# Stepwise side-chain substitution in a nanobody directed at a Thermoproteaceae transposase

The target was a transposase from Thermoproteaceae, and the sequence used here may represent one domain of it. The binder was a nanobody of 114 residues. The structures, and the direction of every change in binding, came from computation and were never checked by measurement. Residues are numbered sequentially along each chain as shown, not by an antibody scheme.

Target sequence: MESVRSVRRAVAVEVESPPPELSAVEEAYRRIVEEAAVYVAERGRLEREKREELYRRFRELYPLPAQLVQQAMNQGVEVGKSFLEARRDGRVHKPRPEVRRVSIRFAKDS

Starting design: DVQLQESGGGLVQAGGSLRLSCAASGSTFRFPPMGWWRQAPGKEREFVARIYGGRDTKLADSVKGRFTISIDSAENTLALQMNRLKPEDTAVYYCFAMNRDDYWGQGTQVTVSS

The two are predicted to dock like this:
Amino acid sequence: MESVRSVRRAVAVEVESPPPELSAVEEAYRRIVEEAAVYVAERGRLEREKREELYRRFRELYPLPAQLVQQAMNQGVEVGKSFLEARRDGRVHKPRPEVRRVSIRFAKDS
Amino acid sequence: DVQLQESGGGLVQAGGSLRLSCAASGSTFRFPPMGWWRQAPGKEREFVARIYGGRDTKLADSVKGRFTISIDSAENTLALQMNRLKPEDTAVYYCFAMNRDDYWGQGTQVTVSS
Repeated sequence: MESVRSVRRAVAVEVESPPPELSAVEEAYRRIVEEAAVYVAERGRLEREKREELYRRFRELYPLPAQLVQQAMNQGVEVGKSFLEARRDGRVHKPRPEVRRVSIRFAKDS
Repeated sequence: DVQLQESGGGLVQAGGSLRLSCAASGSTFRFPPMGWWRQAPGKEREFVARIYGGRDTKLADSVKGRFTISIDSAENTLALQMNRLKPEDTAVYYCFAMNRDDYWGQGTQVTVSS
């Protein structure tokens, strides 16, 4: 009896609840990466004028410094382009990319 | 998908108050950033307030101290409490959410008479 309710619960492949302050930064970064990736996956690319518009919006919406917003957008464009390539090659059947984990990138990282 | 529907706009005298509401469906308010933008006739749409993660708020300088943004998770609504309204606050107010896409409501008119 009880197992039916447990089995019907959707299996959220969630990594975990975000940790305190650092998780808030990482989650905001992840969201920008995903949002930019979805845009690229649906439109094919991120044009300069649209990029500027999205940048301003992300700066308004998310509590992140400019450098992190820019890096998250760059990473999202890369993810979106990789998704389109994978979908074109038949390696992915999802309609949109999903970004569950990210590593925050800085220009000096190698 | 997220569906947004604003309510609570209207005509009010300067110095008065209004409370705007935005009903959201298809997502929780605690995850996507949400907020309010406004557009006066002949002007570009401008930022008013946003809330991120259900708690982190930001308001435009022109409305700080007068407006408050909040989320009611039980009713799944975003609210904008607008006090000490000025004729300059006259605009169409739009609810906005970003959850992989841009979602805008249809807008609600706020008119502040002197």

The modelled site combined helical stretches of the target (S23 to R31 and R57 to L61) with nearby loops (S17 to E21, Y62 and P63). It was a mixed surface, with greasy patches at L61, Y62 and P63 set among charged arginines and glutamates. In the starting design, framework residues W37 and F47 lay against target L61 and E60. From CDR1, P33 covered L61 and Y62, while the backbone of F31 hydrogen-bonded to target R31. In CDR2, the R50 side chain hydrogen-bonded to the backbone of E60 and L61, Y52 reached A28, Y62 and P63, and D56 touched P63. In CDR3, F96 and M98 met L61, and three charged residues formed salt bridges: R100 with target E34, D101 with target R96, and D102 with target R57. D101 also sat near the like charge of target E42.

In each round below, one or two swaps were made in the best design so far, called the parent.

1. Round 1 tested R100S, in CDR3. The swap was predicted to weaken affinity for the target, so the parent stood. R100 had lain along target E34 and paired with it in a salt bridge. The variant's pose could not be modelled dependably, so the new contacts of S100 are unknown. A likely reason is charge: serine is short and neutral, and cannot form a salt bridge with a glutamate.

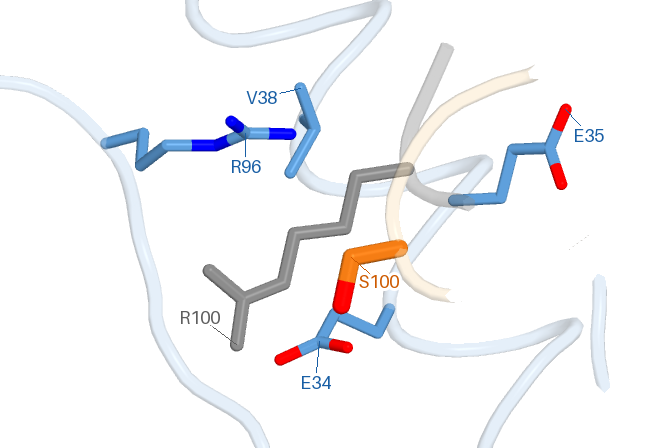
Close-up of R100S, with the old side chain in gray, the new one in orange and target residues E34, E35, V38 and R96 in blue. Here and below, any dashes link polar atoms that lie close in one sampled model; only those that persist from model to model count as bonds in the text.

2. Round 2 joined G53D, in CDR2, to M98Q, in CDR3. G53D/M98Q was expected to improve binding, and it became the new parent. G53 had made no lasting contact, whereas D53 rested against target A24. M98 had lain against target E35, R57 and L61; Q98 instead hydrogen-bonded to E35 and Y62, and its backbone did so to R31. Y52 also reached A24, and N99 hydrogen-bonded to R31. The polar amide of glutamine probably suited this charged surroundings better than methionine's thioether, but the two swaps were not separated.

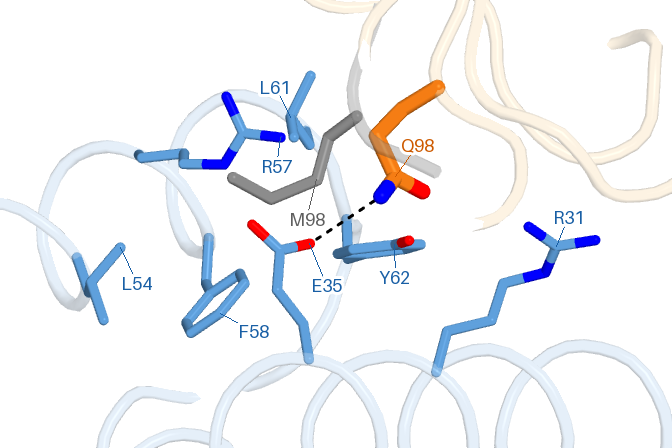
Close-up of M98Q near target residues R31, E35, L54, R57, F58, L61 and Y62.

3. Round 3 paired R30K, in CDR1, with R55F, in CDR2. Against the parent, R30K/R55F likely tied on binding, and neither swap was carried forward. Both arginines had been marginal, R30 grazing target P20 and R55 grazing P20 and E21. Their replacements held no lasting contact. Elsewhere, D53 came away from A24, D56 from P63 and N99 from R31. The minor role of both original side chains fits a tie, although the losses elsewhere leave it only partly explained.

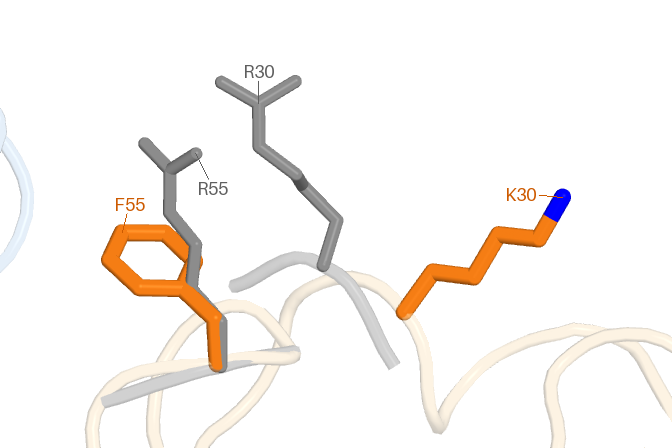
Close-up of R30K/R55F, with the old binder laid onto the new pose and no target residue close enough to be drawn.

4. Round 4 placed R50P/D53Y in CDR2. With R50P/D53Y in place, the binder was predicted to underperform the parent by a wide margin, and the parent stood. The R50 side chain had hydrogen-bonded to the backbone of target E60 and L61 and lain against both residues, while D53 had touched A24. No reliable pose was obtained for the variant. Proline has no polar side-chain group with which to replace the arginine's hydrogen bonds, which may account for part of the loss; the share due to D53Y is unknown.

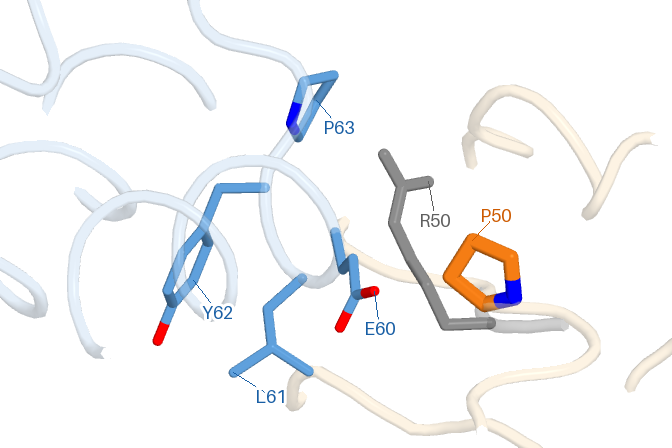
Close-up of R50P, with the variant laid onto the earlier design's pose, near target residues E60, L61, Y62 and P63.

5. Round 5 combined Y52R, in CDR2, with D101Y, in CDR3. The pair was predicted to weaken affinity for the target severely, and the parent was retained. Y52 had covered target A24, A28, Y62 and P63 and hydrogen-bonded to the backbone of both alanines; D101 had formed a salt bridge with target R96. The variant's placement was too uncertain to interpret. A charged arginine is probably a poor substitute for an aromatic ring on so largely nonpolar a patch, though D101Y may have contributed as well.

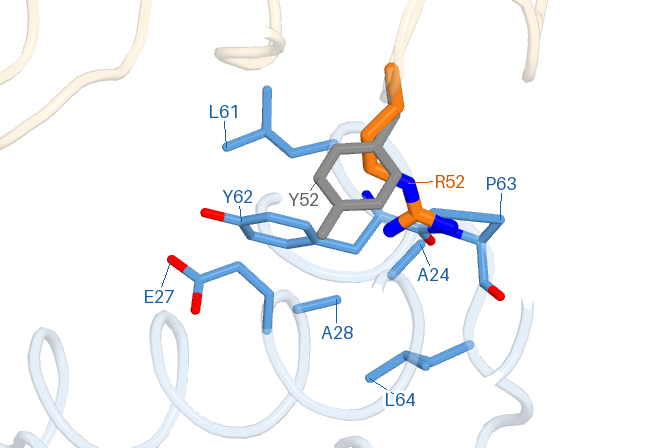
Close-up of Y52R, with the variant laid onto the earlier design's pose, near target residues A24, E27, A28, L61, Y62, P63 and L64.

6. Round 6 returned to CDR2 with R55Y alone. R55Y was expected to weaken binding, and the parent stood. R55 had only brushed target P20 and E21, and Y55 made no lasting contact in its place. Meanwhile K58, also in CDR2, gained a salt bridge with target E60. A marginal contact lost and a salt bridge gained do not explain a poorer prediction, so the cause remains open.

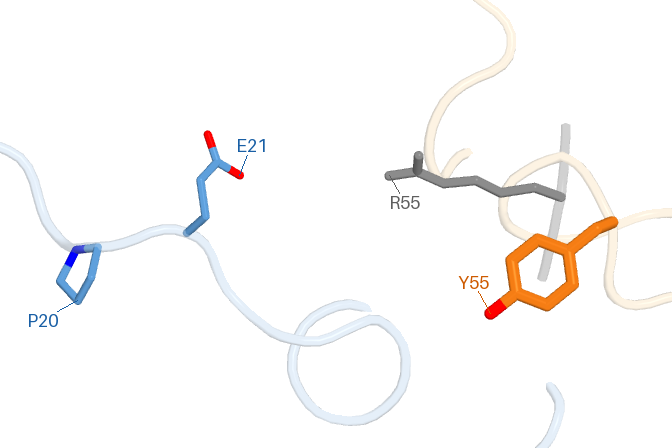
Close-up of R55Y near target residues P20 and E21.

7. Round 7 made D56N, also in CDR2. Against the parent, D56N likely won on binding, and it was carried forward. Both the old aspartate and the new asparagine lay against target P63. Away from the swap, D53 lost its contact with A24 and N99 its hydrogen bond from the side chain to R31. The listed contacts therefore do not account for the gain. What did change was charge: asparagine is close to aspartate in size but neutral, which may have suited this position better.

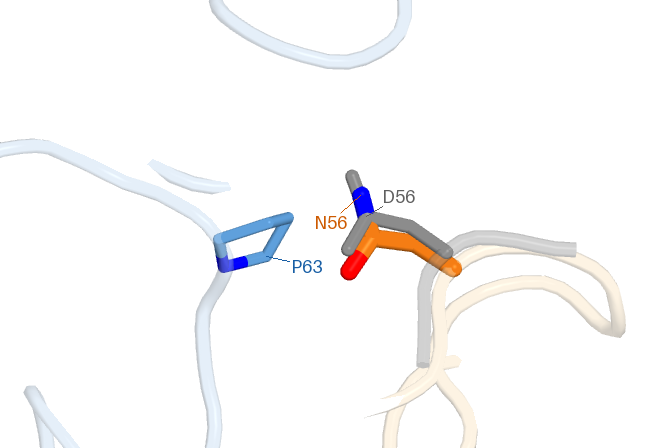
Close-up of D56N near target residue P63.

8. Round 8 joined R50I, in CDR2, to N99D, in CDR3. With R50I/N99D in place, the binder was predicted to fall far short of the parent, which stood. R50 had again hydrogen-bonded to the backbone of target E60 and L61 while lying against L61. N99 had hydrogen-bonded to target R31 through its own backbone. The variant could not be placed with confidence. Isoleucine is greasy enough to meet a leucine but cannot hydrogen-bond through its side chain, a plausible contributor that N99D prevents from being isolated.

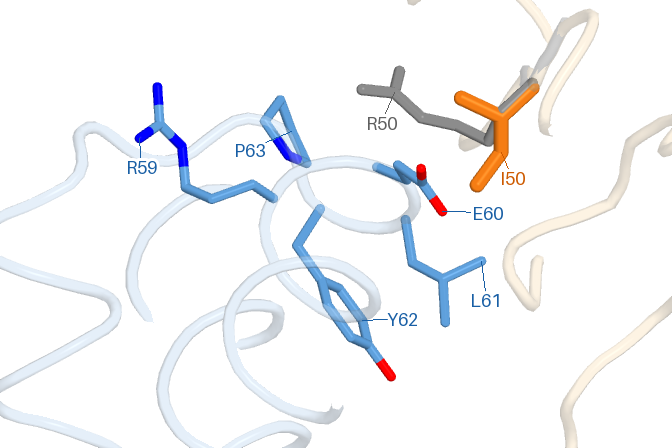
Close-up of R50I, with the variant laid onto the earlier design's pose, near target residues R59, E60, L61, Y62 and P63.

9. Round 9 changed CDR1 with P32L. The swap was predicted to weaken affinity for the target, and the parent was kept. P32 had lain against target R31, whereas L32 only grazed it. The looser contact is a reasonable explanation, since leucine's nonpolar side chain has no polar group to offer a charged arginine.

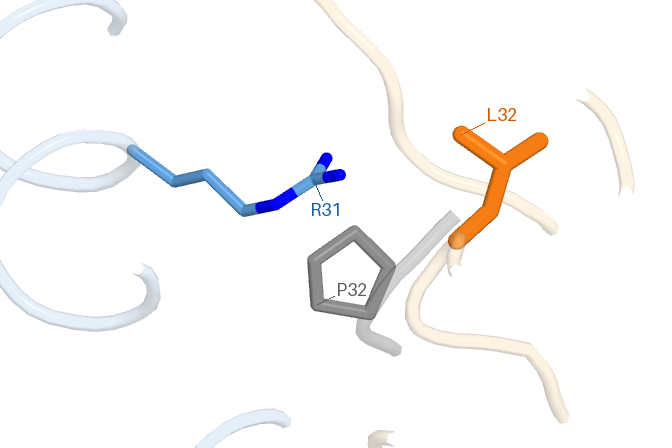
Close-up of P32L, with the old binder laid onto the new pose, near target residue R31.

10. Round 10 tried P32N at the same position. P32N was expected to improve binding, and it joined the parent. Where proline had merely lain against target R31, asparagine hydrogen-bonded to it. The neighbouring F31 gained contact with target A24 and E27, and a hydrogen bond from its backbone to R31. A small polar side chain probably suits the charged arginine better than a nonpolar one.

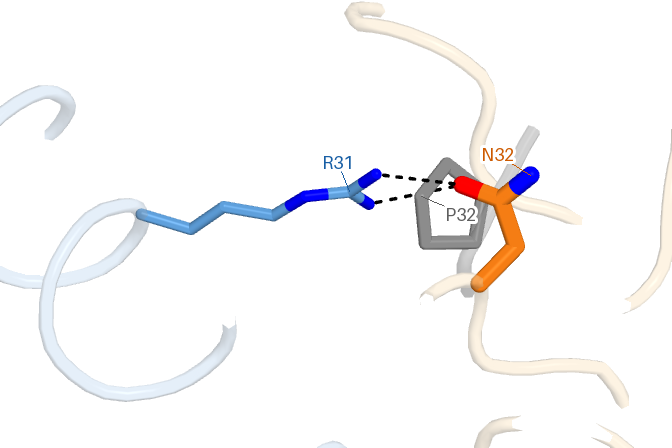
Close-up of P32N near target residue R31.

11. Round 11 combined Y52F, in CDR2, with D101G, in CDR3. Against the parent, Y52F/D101G likely won on binding, and both swaps were carried forward. F52 gave up the tyrosine's hydrogen bonds to the backbone of target A24 and A28 but still covered A24, A28, Y62 and P63. Residue 101 made no lasting contact before or after. The N56 side chain gained a hydrogen bond to the backbone of P18, and the backbone of T57 gained one to S17, though D53 now sat near the like charge of E21. Keeping the aromatic ring on this nonpolar patch may have mattered more than the hydroxyl, but the swaps were not tested apart.

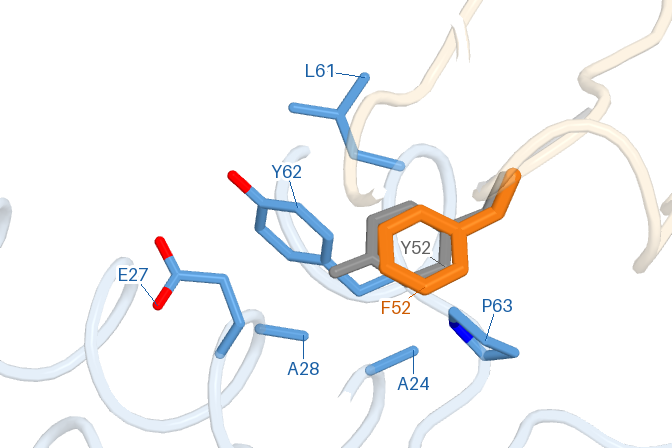
Close-up of Y52F near target residues A24, E27, A28, L61, Y62 and P63.

12. Round 12 paired N32L, in CDR1, with R55T, in CDR2. With N32L/R55T in place, the binder was predicted to match the parent, which was left unchanged. N32 had hydrogen-bonded to target R31, and L32 only skimmed it. R55, by now in a salt bridge with target E21, gave way to a threonine without lasting contact. The pose shifted: F31 left S23, A24 and E27, while P33 met R31 and W37 both touched and hydrogen-bonded to E60. These new contacts may have offset the losses.

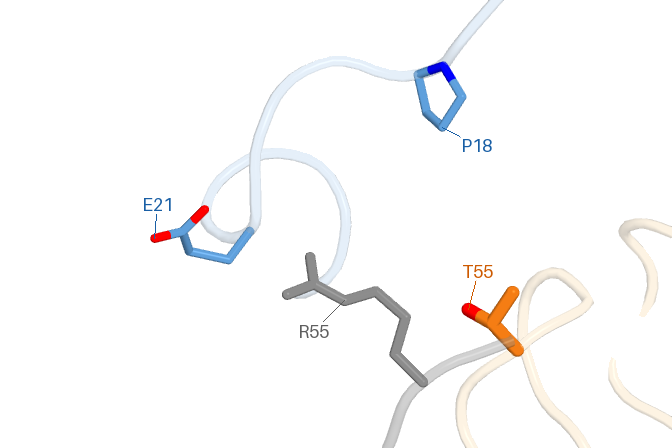
Close-up of R55T near target residues P18 and E21.

13. Round 13 made F96I, in CDR3. The swap was predicted to weaken affinity for the target by a wide margin, and the parent stood. F96 had lain against target L61; I96 only grazed R57. W37 gained contact with E60, Q98 with L61, and R100 a salt bridge with E34, while D53 left A24 and T57 left S17. Isoleucine is smaller and lacks an aromatic ring, so it probably covered the leucine less well, and the new contacts evidently did not compensate in the prediction.

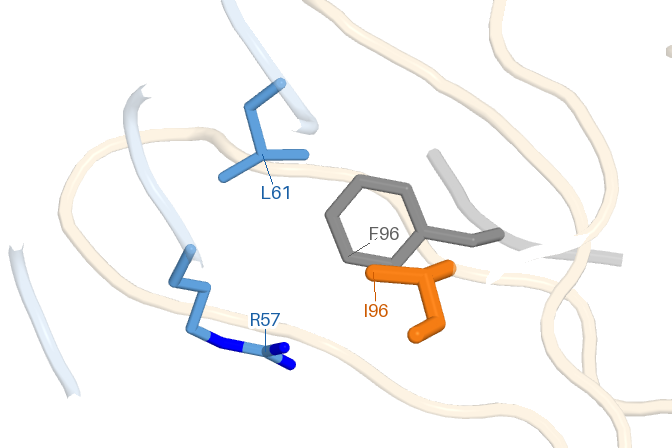
Close-up of F96I near target residues R57 and L61.

14. Round 14 joined T28N, in CDR1, to R100S, in CDR3. T28N/R100S was expected to weaken binding greatly, and neither swap was kept. In this parent, neither T28 nor R100 held a lasting contact with the target, and the variant yielded no trustworthy pose. The contacts therefore offer no explanation, and the pair alone does not show which swap was responsible.

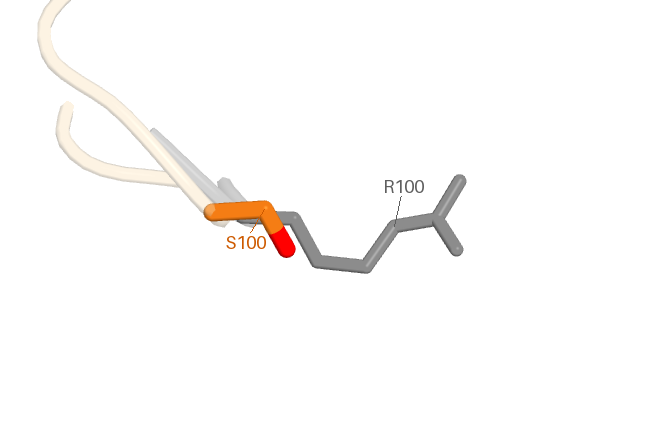
Close-up of R100S, with the variant laid onto the earlier design's pose and no target residue close enough to be drawn.

15. Round 15 tested T28N by itself. Against the parent, T28N likely lost on binding, again by a wide margin, and the parent stood. This single swap was thus enough for a large predicted loss. Residue 28 touched nothing lastingly before or after. R30 gained a hydrogen bond to target S23, R55 gained one to the backbone of P19, and D53 met P20; F31 left S23, and T57 left S17. These mixed changes do not explain the size of the loss, and any effect of residue 28 was presumably indirect.

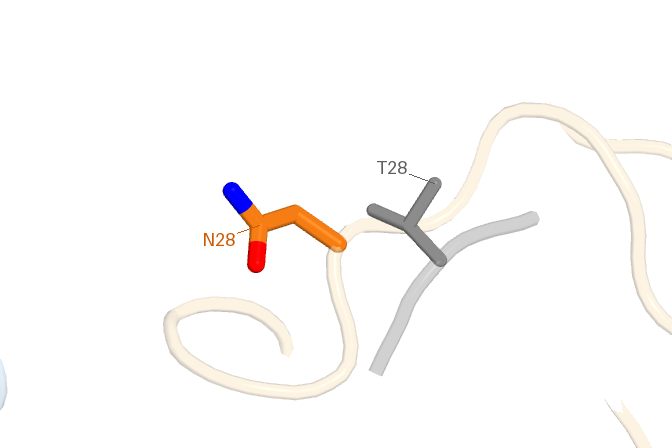
Close-up of T28N, with no target residue close enough to be drawn.

16. Round 16 placed R50T/T57F in CDR2. With R50T/T57F in place, the binder was predicted to underperform the parent, which stood. T50 kept a hydrogen bond to the backbone of target E60 but lost both the bond and the contact at L61. F57 retained its backbone hydrogen bond to S17 and spread over V15, E16 and S17, while D53 left A24. Threonine is shorter than arginine and probably could not span both residues, although T57F may have played a part.

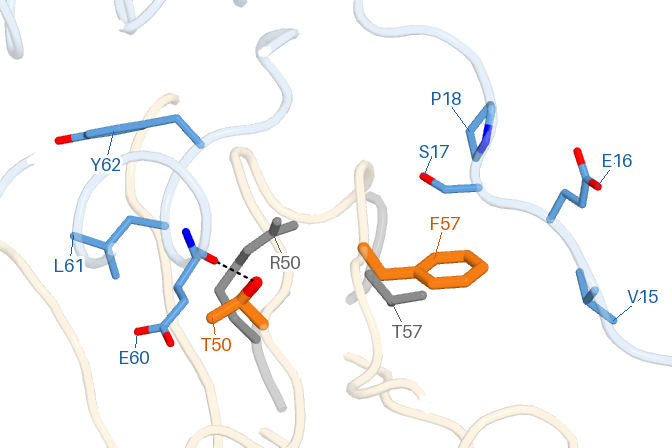
Close-up of R50T/T57F near target residues V15, E16, S17, P18, E60, L61 and Y62.

The best design was therefore the parent set in round 11, carrying P32N, Y52F, G53D, D56N, M98Q and D101G. It was predicted to bind far better than the starting design.

Final design: DVQLQESGGGLVQAGGSLRLSCAASGSTFRFNPMGWWRQAPGKEREFVARIFDGRNTKLADSVKGRFTISIDSAENTLALQMNRLKPEDTAVYYCFAQNRGDYWGQGTQVTVSS

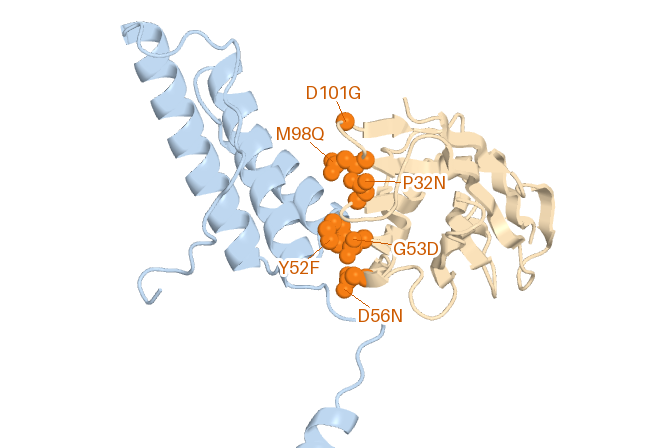
The whole final complex, with the target in pale blue, the binder in pale orange and the side chains that differ from the start shown as orange spheres.

Taken together, the predictions favor a binder that answers the target's mixed surface with matching chemistry. Around L61, Y62 and P63 they favor nonpolar cover. F96 was the clearest case, because isoleucine there cost a great deal on its own. Position 52 appears to want an aromatic ring: phenylalanine was accepted and arginine was not, though each arrived with a second swap. P33 and W37 also lay against this patch but were never varied.

At position 50 the predictions favor a long side chain able to hydrogen-bond to the backbone of E60 and L61. Proline, isoleucine and threonine all fell short there, each in company with another swap. Facing target R31, a small polar side chain at position 32 looked better than proline, and leucine in place of proline looked worse. Leucine in place of asparagine came out level, but only alongside R55T and a shifted pose. Glutamine at 98 and aspartate at 53 entered together and cannot be ranked separately. Neutral asparagine was favored over aspartate at 56.

Some positions call for caution. R55 formed a salt bridge with E21 in the final model, yet its replacements ranged from level to worse. Serine at 100 was unfavorable in the starting design, where the arginine paired with E34. T28 is best left alone: asparagine there was predicted to be costly even though the residue touched nothing, a reminder that the contacts do not account for everything.